# Antibody variants against Helicobacter RimM

Our target is the ribosome maturation factor RimM from Helicobacter.

Target sequence: MQVDDLLVVGRLGRSMGLLGGLKLFLQSDCLECLVAKARVYAYTPLSPVHALTIKNYNHDLALIFFEEITSKEQAKLLTLHTLAMSQEETLKYCHLQEGEFLYCQLLNLEVLDGEEVLGRVANIERLAGTDYLYVQTPKKLFLIPYIDAYILHTDLENRRIYTQHARGLLEQS

Starting antibody Fv, with its heavy chain (HC) and light chain (LC) each numbered sequentially: VH: QVQLVQSGAEVKKPGASVKVSCKASGYTFTDYYINWVRQAPGQGLEWMGEIGPGDDDIYYDEKFQGRVTMTRDTSISTAYMELSRLRSDDTAVYYCARARSLSDEGMDYWGQGTTVTVSS VL: DIQMTQSPSFLSASVGDRVTITCRASQSVSDALAWYQQKPEKAPKRLIYKASSLQSGVPSRFSGSGSGTEFTLTISSLQPEDFATYYCQQDVAESVTFGQGTKLEIK

A model of the two together, with the target as the first chain:
Amino acid sequence: MQVDDLLVVGRLGRSMGLLGGLKLFLQSDCLECLVAKARVYAYTPLSPVHALTIKNYNHDLALIFFEEITSKEQAKLLTLHTLAMSQEETLKYCHLQEGEFLYCQLLNLEVLDGEEVLGRVANIERLAGTDYLYVQTPKKLFLIPYIDAYILHTDLENRRIYTQHARGLLEQS
Amino acid sequence: QVQLVQSGAEVKKPGASVKVSCKASGYTFTDYYINWVRQAPGQGLEWMGEIGPGDDDIYYDEKFQGRVTMTRDTSISTAYMELSRLRSDDTAVYYCARARSLSDEGMDYWGQGTTVTVSS
Amino acid sequence: DIQMTQSPSFLSASVGDRVTITCRASQSVSDALAWYQQKPEKAPKRLIYKASSLQSGVPSRFSGSGSGTEFTLTISSLQPEDFATYYCQQDVAESVTFGQGTKLEIK
């Protein structure tokens, strides 16, 4: 499993208690993925990736436990690690409605307006409650609001986002 | 009303040990960590470690590992810090301070401090 | 291990001045950052927790801001009782660390 393919859930803080608990500083919107038996990975730039299984997450205390980590000594080794989850595992637990996608699913998709390829999704940001695609063209980067006014269809199988009126946004940028 | 009251000043010779007490009142003692922080004359704050909410829930900063022992007696709501093999650079004011269990908020109440002087 | 660096180390100011003290962490501490005030011969007193939450009983002229690695304590209109040493503190790593302190002196 390459780290680049993982979706960051958050960062592990200090160990808490005697039973392997760790403080979790969340960086993900999907709390539903923090359930027993979910597979996750802990790593730093300088450490090997540790595969872990969630035992329990206490949301009120921001405290996470793993099946493999049962003591304060073991937990201390994971302080300051990034906690991440595969796209596949995330999709098992994050209940997406039809037409909803994780940000990572949208990265690098081709963006089309009609038959014209405008560019590829380089990033996604949420601004004032709306998600925006940052689309890299050969010349520049421009934004498309991810809303029905512009987005016709997102095709993950063929890795394409079909749009309307997006060329106008590019020309205005 | 939350209060942490520490034992009185101590004068010690190099090589000795000192044990400082911290009696807590006004809150549920077993819901909080007790931290120990010291401050040498004219210097900043130096964290030494923490104990609680359980008796074996202890972490010592590496600088003090092997010389410091933190204990508590929950029946009298009192925490203790013992520092052994004292050196002259251990001369400092030693504070206890509480932190809420699972806290990332720091230390909200502090004891008055205990001056420990180590001189030959 | 996370180092905390405060700036400036010393600050001379007059009553009524606006004072800004900064704290930089060597790694992200998210919002797990506290500010303390310490007067001579006294224990530290927590002013701010979680980067920006004001401790009950602390005057509203104190405020905190920042997240990640850069944090600021601001005193909007300095009062005579505010001359003290100020410390930031992170609570993310296993070892708690404090900044080296900022001494605020009367001009």

Every structure and every effect on binding described here is predicted by computation, not measured.

## 1. LC Glu94Asn

We begin in CDR-L3 with LC Glu94Asn, which is predicted to improve binding. The glutamate already hydrogen-bonds to target Ser15 and Thr79. Asparagine keeps those bonds, reaches the backbone of target Lys76, and bonds through its own backbone to target Arg14. A shorter, neutral amide seems to fit better here, even though LC Asp91 loses its salt bridge to that arginine and LC Ala93 loses its packing against target Leu80. This candidate becomes the baseline, the design we build on and compare against.

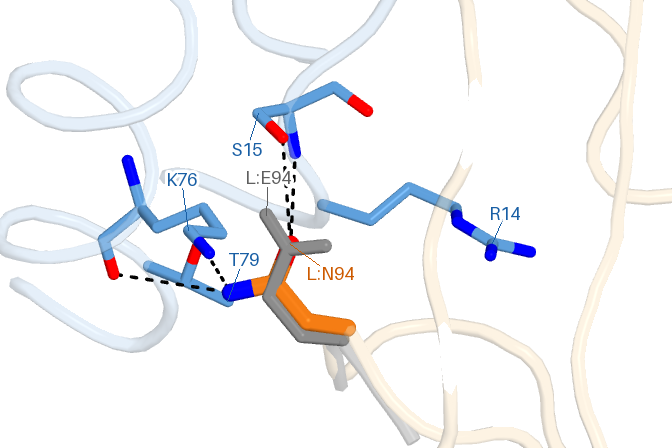
LC Glu94Asn, with the old side chain in gray, the new one in orange, and target Arg14, Ser15, Lys76 and Thr79 in blue. The close-ups each come from a single predicted structure, whose polar contacts are dashed; the discussion ignores those that don't recur across predictions.

## 2. HC Glu50Gln and LC Val92Thr

Now take HC Glu50Gln with LC Val92Thr, a pair predicted to impair binding severely. In the baseline, HC Glu50 forms a salt bridge with target Arg14, while LC Val92 bonds backbone to backbone with that arginine and rests against target Phe25. The candidate cannot be placed reliably on the target, so we have no new contacts to inspect. Losing the charge could be costly, as could putting a hydroxyl beside an aromatic ring.

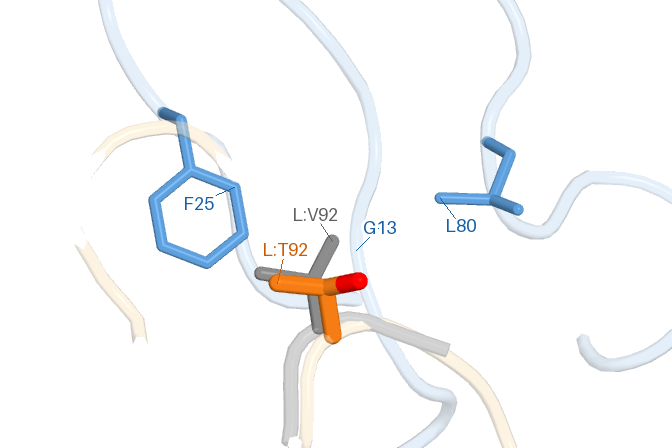
LC Val92Thr, shown with target Gly13, Phe25 and Leu80.

## 3. HC Ser101Tyr and LC Ser30Phe

Together, HC Ser101Tyr and LC Ser30Phe are predicted to improve binding. In CDR-L1, the serine meets only target Phe25, whereas phenylalanine also covers target Arg11 and Gln27. In CDR-H3, the tyrosine grazes target Gly17, where serine has no lasting contact. The LC Asp91 salt bridge returns, and the LC Asn94 backbone releases target Arg14. The broader aromatic packing in CDR-L1 is a plausible explanation, but we cannot separate the mutations. Both join the baseline.

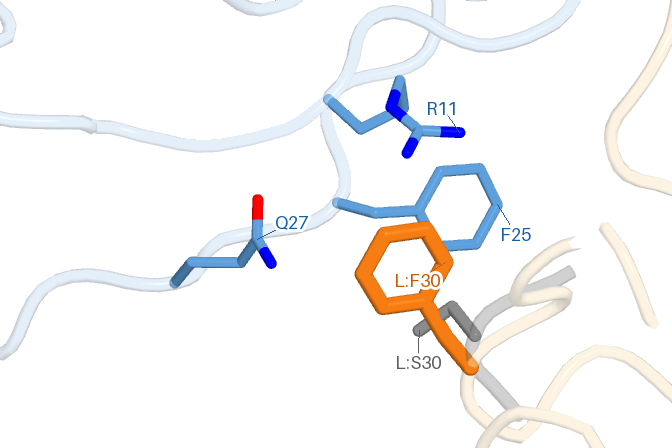
LC Ser30Phe beside target Arg11, Phe25 and Gln27.

## 4. HC Asp104Tyr and LC Ala93Trp

Adding HC Asp104Tyr and LC Ala93Trp is predicted to impair binding greatly. The tyrosine trades target Lys23 for Phe25, Leu61 and Ala62, and the tryptophan extends from target Leu80 to Arg11 and Gly13. But look at the neighbors: HC Leu102 loses its backbone bond to target Lys23, and LC Asn94 loses its hold on target Arg14 and the Ser15 backbone. The extra bulk may push both loops out of position.

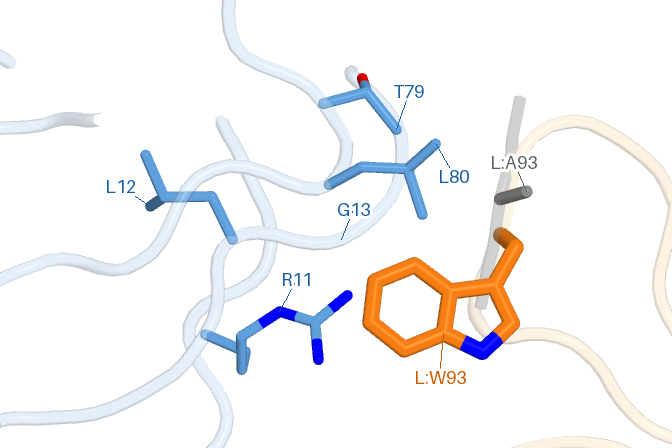
LC Ala93Trp among target Arg11, Leu12, Gly13, Thr79 and Leu80.

## 5. HC Leu102Gly and LC Asn94Asp

This candidate combines HC Leu102Gly with LC Asn94Asp and is predicted to impair binding. Glycine keeps the backbone bond to target Lys23 but gives up leucine's packing against target Met16, Leu61 and Leu63, while HC Tyr101 picks up the methionine. The aspartate still bonds to target Ser15 but lets go of Thr79 and the Lys76 backbone. From this pair alone, we cannot tell which loss matters.

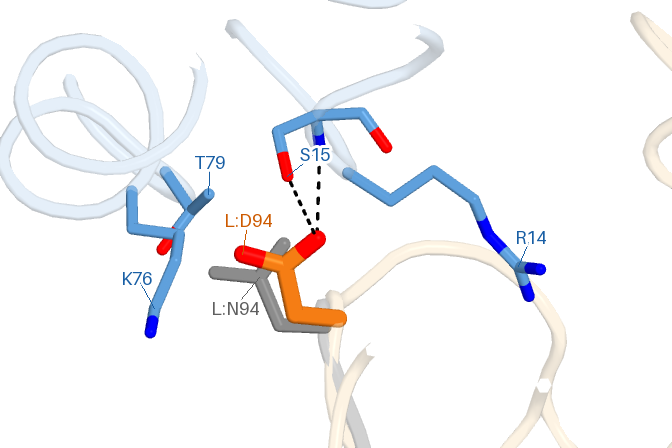
LC Asn94Asp with target Arg14, Ser15, Lys76 and Thr79.

## 6. HC Asp56Met

In CDR-H2, HC Asp56Met leaves predicted binding about the same. The aspartate only brushes target Leu18 and Lys72, and methionine merely skims the leucine. There appears to be little to lose or gain at this position, so the baseline stands.

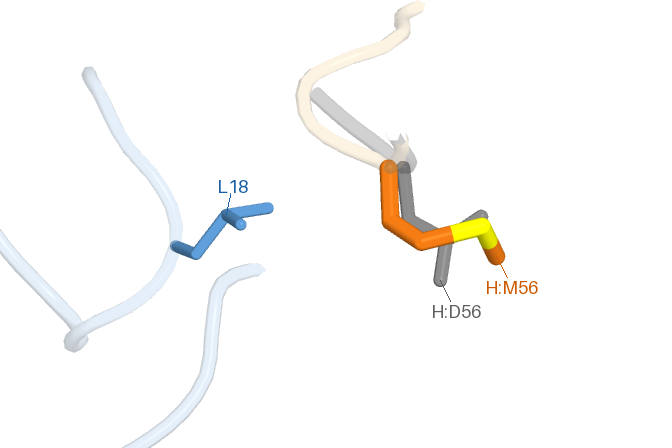
HC Asp56Met next to target Leu18.

## 7. LC Asn94Asp

On its own, LC Asn94Asp is predicted to impair binding. Aspartate still lies against target Arg14 and Thr79 and bonds to Ser15, but the hydrogen bonds to target Thr79 and the Lys76 backbone disappear. Asparagine can donate a hydrogen bond to a backbone carbonyl, and a charged aspartate cannot. Since glutamate also trails asparagine, we can infer that this site prefers a neutral amide to an acid.

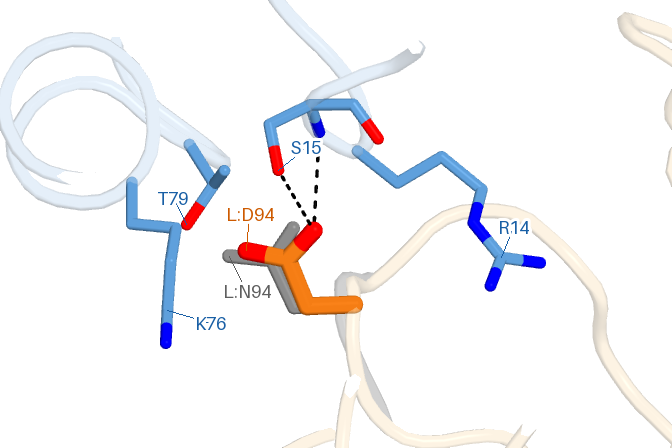
LC Asn94Asp amid target Arg14, Ser15, Lys76 and Thr79.

## 8. HC Asp56Gln and HC Asp57Met

The neighboring mutations HC Asp56Gln and HC Asp57Met are predicted to impair binding sharply. HC Asp57 lies against target Gly17 and Leu18 and forms a salt bridge with Lys72, on a target helix. Methionine keeps only the glycine contact, while the glutamine takes up the leucine. HC Tyr33 also loses its bond to the target Gly17 backbone. Removing both acids near a lysine probably costs more than this packing repays.

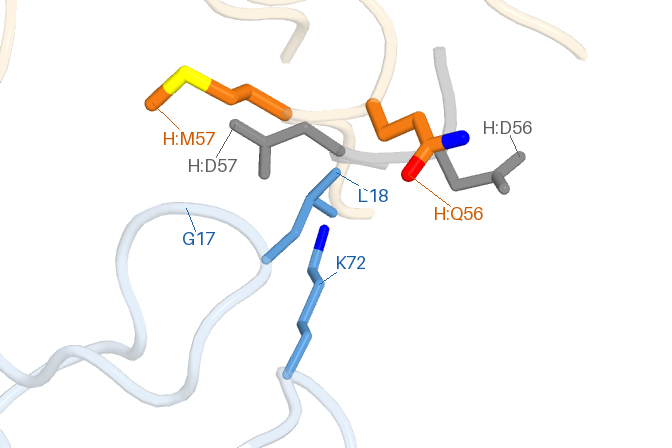
HC Asp56Gln and HC Asp57Met with target Gly17, Leu18 and Lys72.

## 9. HC Ser103Leu

With HC Ser103Leu, predicted binding is essentially unchanged. This CDR-H3 serine makes glancing contact with target Met16 and Lys23, and leucine adds only an equally faint touch on target Leu61. A hydrophobic side chain generally helps when it becomes buried, and this one apparently does not. We keep the serine.

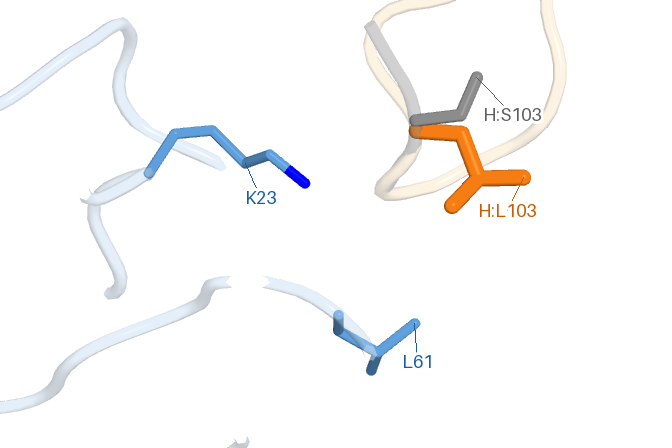
HC Ser103Leu near target Lys23 and Leu61.

## 10. HC Asp57Thr and LC Asp91Ile

Pairing HC Asp57Thr with LC Asp91Ile is predicted to impair binding. Threonine preserves the packing against target Gly17 and Leu18 but loses the salt bridge to Lys72. Isoleucine exchanges the salt bridge to target Arg14 for light contact with Arg14 and Phe25. Nearby antibody backbone gains hydrogen bonds to both basic residues, while HC Tyr33 and LC Asn94 lose bonds to the target backbone. The rearrangement seems a poor substitute for the charge pairs.

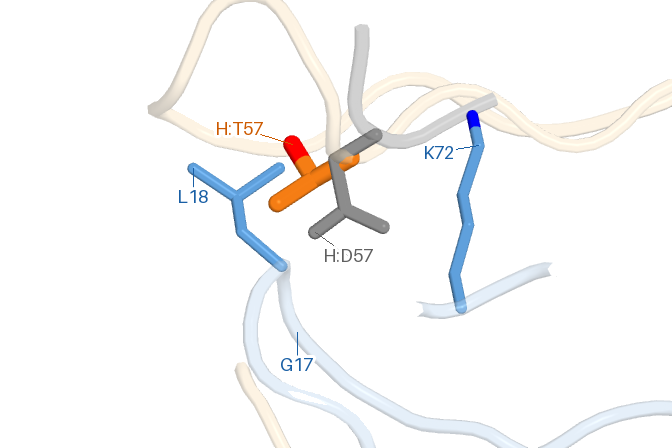
HC Asp57Thr alongside target Gly17, Leu18 and Lys72.

## 11. HC Leu102Gly and LC Val96Ile

Here HC Leu102Gly comes with LC Val96Ile, and the combination is predicted to improve binding. Glycine again sheds the packing against target Met16, Leu61 and Leu63 while keeping its backbone bond to Lys23. Isoleucine, like valine, only grazes target Arg14.

The new contacts appear elsewhere: HC Tyr101 settles against target Met16, HC Asp56 meets target Leu18, and HC Asp57 bonds to the target Gly17 backbone. Perhaps glycine lets the HC loops seat more closely, although neither mutation is tested alone. We carry both into the baseline.

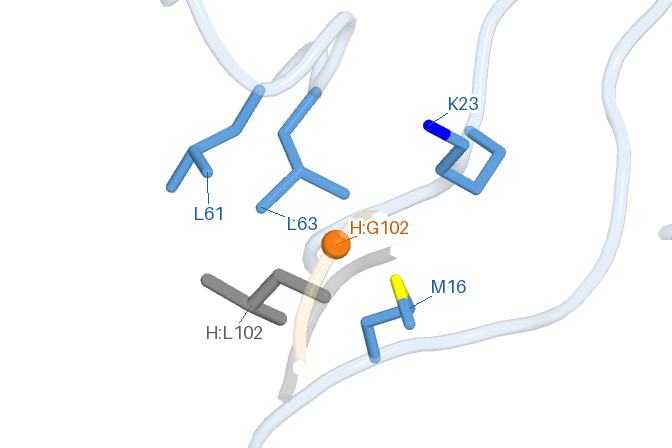
HC Leu102Gly with target Met16, Lys23, Leu61 and Leu63.

## 12. HC Asp56Phe and LC Ser28Gly

HC Asp56Phe and LC Ser28Gly together make no appreciable difference to predicted binding. Despite its size, phenylalanine engages target Leu18 less than the aspartate does. In CDR-L1, serine and glycine both sit at the fringe of target Arg11. These positions look tolerant, and we adopt neither mutation.

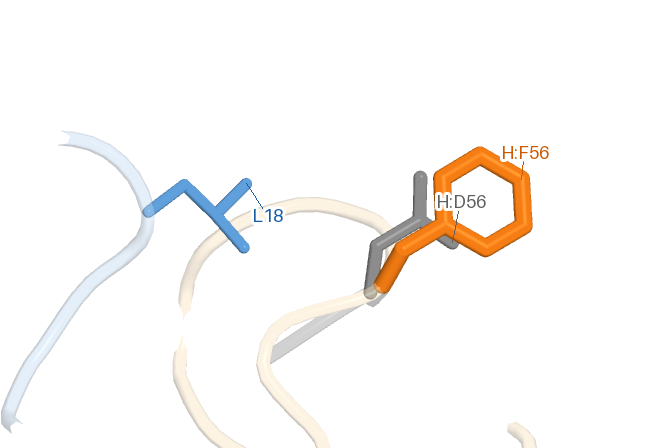
HC Asp56Phe beside target Leu18.

## 13. HC Asp57Ala

The single mutation HC Asp57Ala is predicted to impair binding. Alanine still fits against target Gly17 and Leu18, but it loses the Lys72 salt bridge and the hydrogen bond to the Gly17 backbone. Other HC contacts shift, with gains at Asp55, Ile58 and Tyr59 and losses at Asp56 and Tyr101. With the position isolated, we have good reason to infer that the carboxylate itself matters.

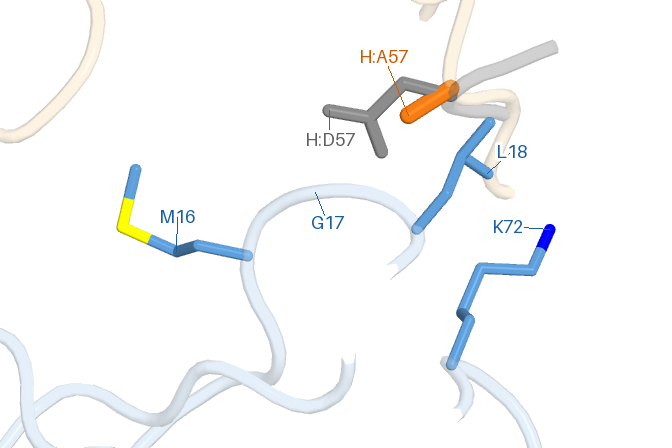
HC Asp57Ala among target Met16, Gly17, Leu18 and Lys72.

## 14. LC Gln27Met and LC Asp91Trp

When we introduce LC Gln27Met and LC Asp91Trp, predicted binding holds roughly steady. Methionine firms up glutamine's faint contact with target Leu80, but LC Ile2 loses its own contact there. Tryptophan replaces the salt bridge to target Arg14 with packing, and the LC Ala93 backbone gains a bond to that arginine. Aromatic rings can interact favorably with arginine, so these may be even trades. The baseline stays.

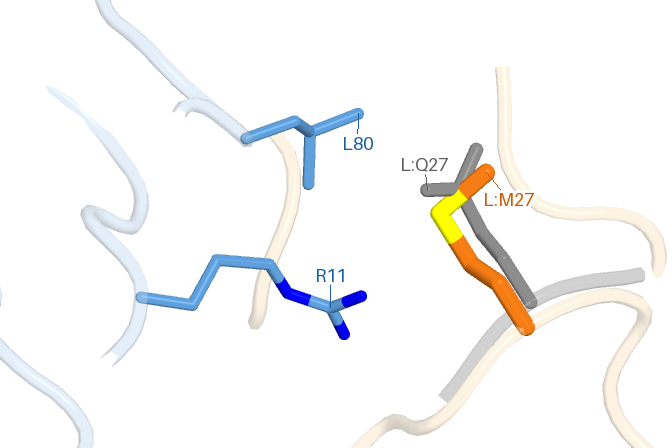
LC Gln27Met with target Arg11 and Leu80.

## 15. HC Tyr59His

Back in CDR-H2, HC Tyr59His is predicted to be about neutral for binding. Tyrosine leans on target Lys76, whereas histidine lies against target Lys72 and hydrogen-bonds to it and to Ser15. Meanwhile, HC Asp104 gains a salt bridge to target Lys23, and HC Tyr101 leaves target Leu63. The new polar contacts may simply offset the lost packing. We retain tyrosine.

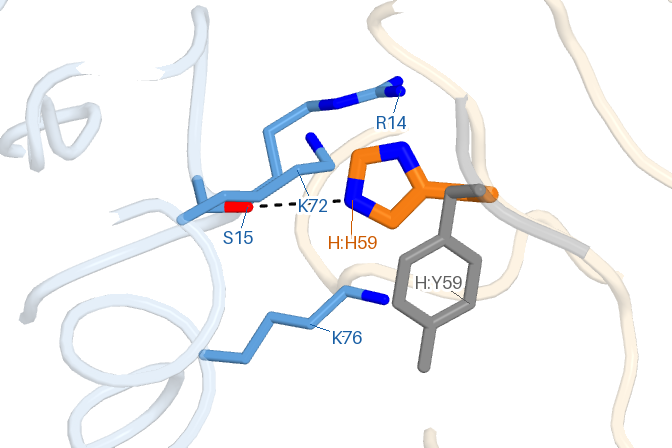
HC Tyr59His near target Arg14, Ser15, Lys72 and Lys76.

## 16. LC Ala93Gly and LC Asn94Asp

A candidate carrying LC Ala93Gly and LC Asn94Asp is predicted to impair binding. Glycine, like alanine, only skirts target Arg14, Thr79 and Leu80. Aspartate holds on to target Thr79 but loses the packing against Arg14 and the bond to the Ser15 backbone. The lost contacts differ from those in earlier aspartate candidates, yet the outcome again fits a preference for the amide. The glycine may contribute too.

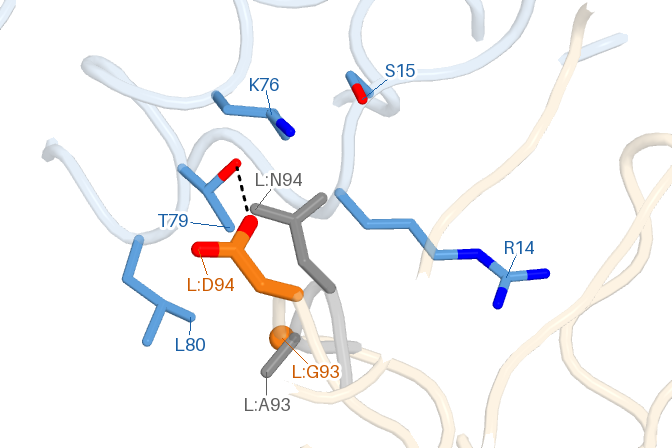
LC Ala93Gly and LC Asn94Asp with target Arg14, Ser15, Lys76, Thr79 and Leu80.

## 17. HC Asp57Arg and HC Ile58Ser

Consider HC Asp57Arg with HC Ile58Ser, which together are predicted to impair binding severely. Arginine keeps contact with target Leu18 but loses the aspartate's interactions with Gly17 and Lys72. The serine, like the isoleucine it replaces, hardly reaches the target. A positive charge near target Lys72 is a likely problem, though the serine could also alter the loop.

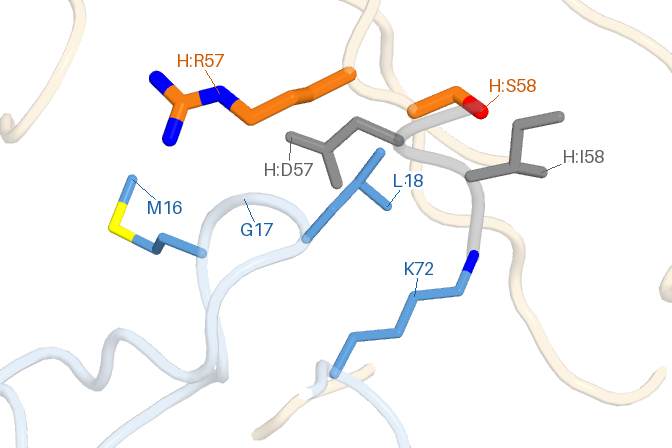
HC Asp57Arg and HC Ile58Ser with target Met16, Gly17, Leu18 and Lys72.

## What this target wants from a binder

Candidate 11 ranks best overall and is predicted to bind far better than the start. It carries HC Ser101Tyr and Leu102Gly, together with LC Ser30Phe, Glu94Asn and Val96Ile.

Its sequence: VH: QVQLVQSGAEVKKPGASVKVSCKASGYTFTDYYINWVRQAPGQGLEWMGEIGPGDDDIYYDEKFQGRVTMTRDTSISTAYMELSRLRSDDTAVYYCARARYGSDEGMDYWGQGTTVTVSS VL: DIQMTQSPSFLSASVGDRVTITCRASQSVFDALAWYQQKPEKAPKRLIYKASSLQSGVPSRFSGSGSGTEFTLTISSLQPEDFATYYCQQDVANSITFGQGTKLEIK

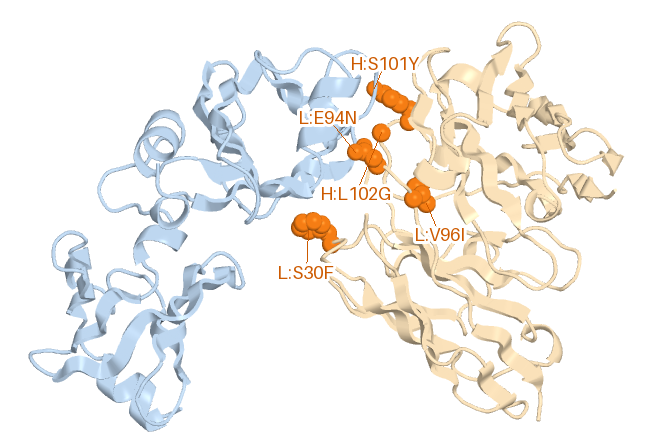
The whole final complex, with RimM in pale blue, the antibody in pale orange, and side chains that differ from the start as orange spheres.

The predictions most clearly favor an aspartate at HC 57, facing target Lys72 and the Gly17 backbone, and a neutral amide at LC 94, bonding to target Ser15 and Thr79. Single mutations support both. Around target Arg14, they favor keeping the acidic HC Glu50 and the nonpolar LC Val92, although we see those changed only together. LC Asp91 also pairs with that arginine, but tryptophan is tolerated there in one combination.

On the nonpolar surfaces, the favored design uses aromatic side chains: LC Phe30 against target Phe25, and HC Tyr101 against target Met16, Leu61 and Leu63. Next door, the small HC Gly102 suffices for a backbone bond to target Lys23. These residues arrive in paired mutations, so their individual value is less certain.

The substitutions we see at HC 56, 59 and 103 and LC 27 and 28 offer no clear predicted gain. What the predictions advise against is an acid at LC 94, removing or reversing the charge at HC 57, and placing large rings at HC 104 and LC 93 together, where added packing comes with lost hydrogen bonds.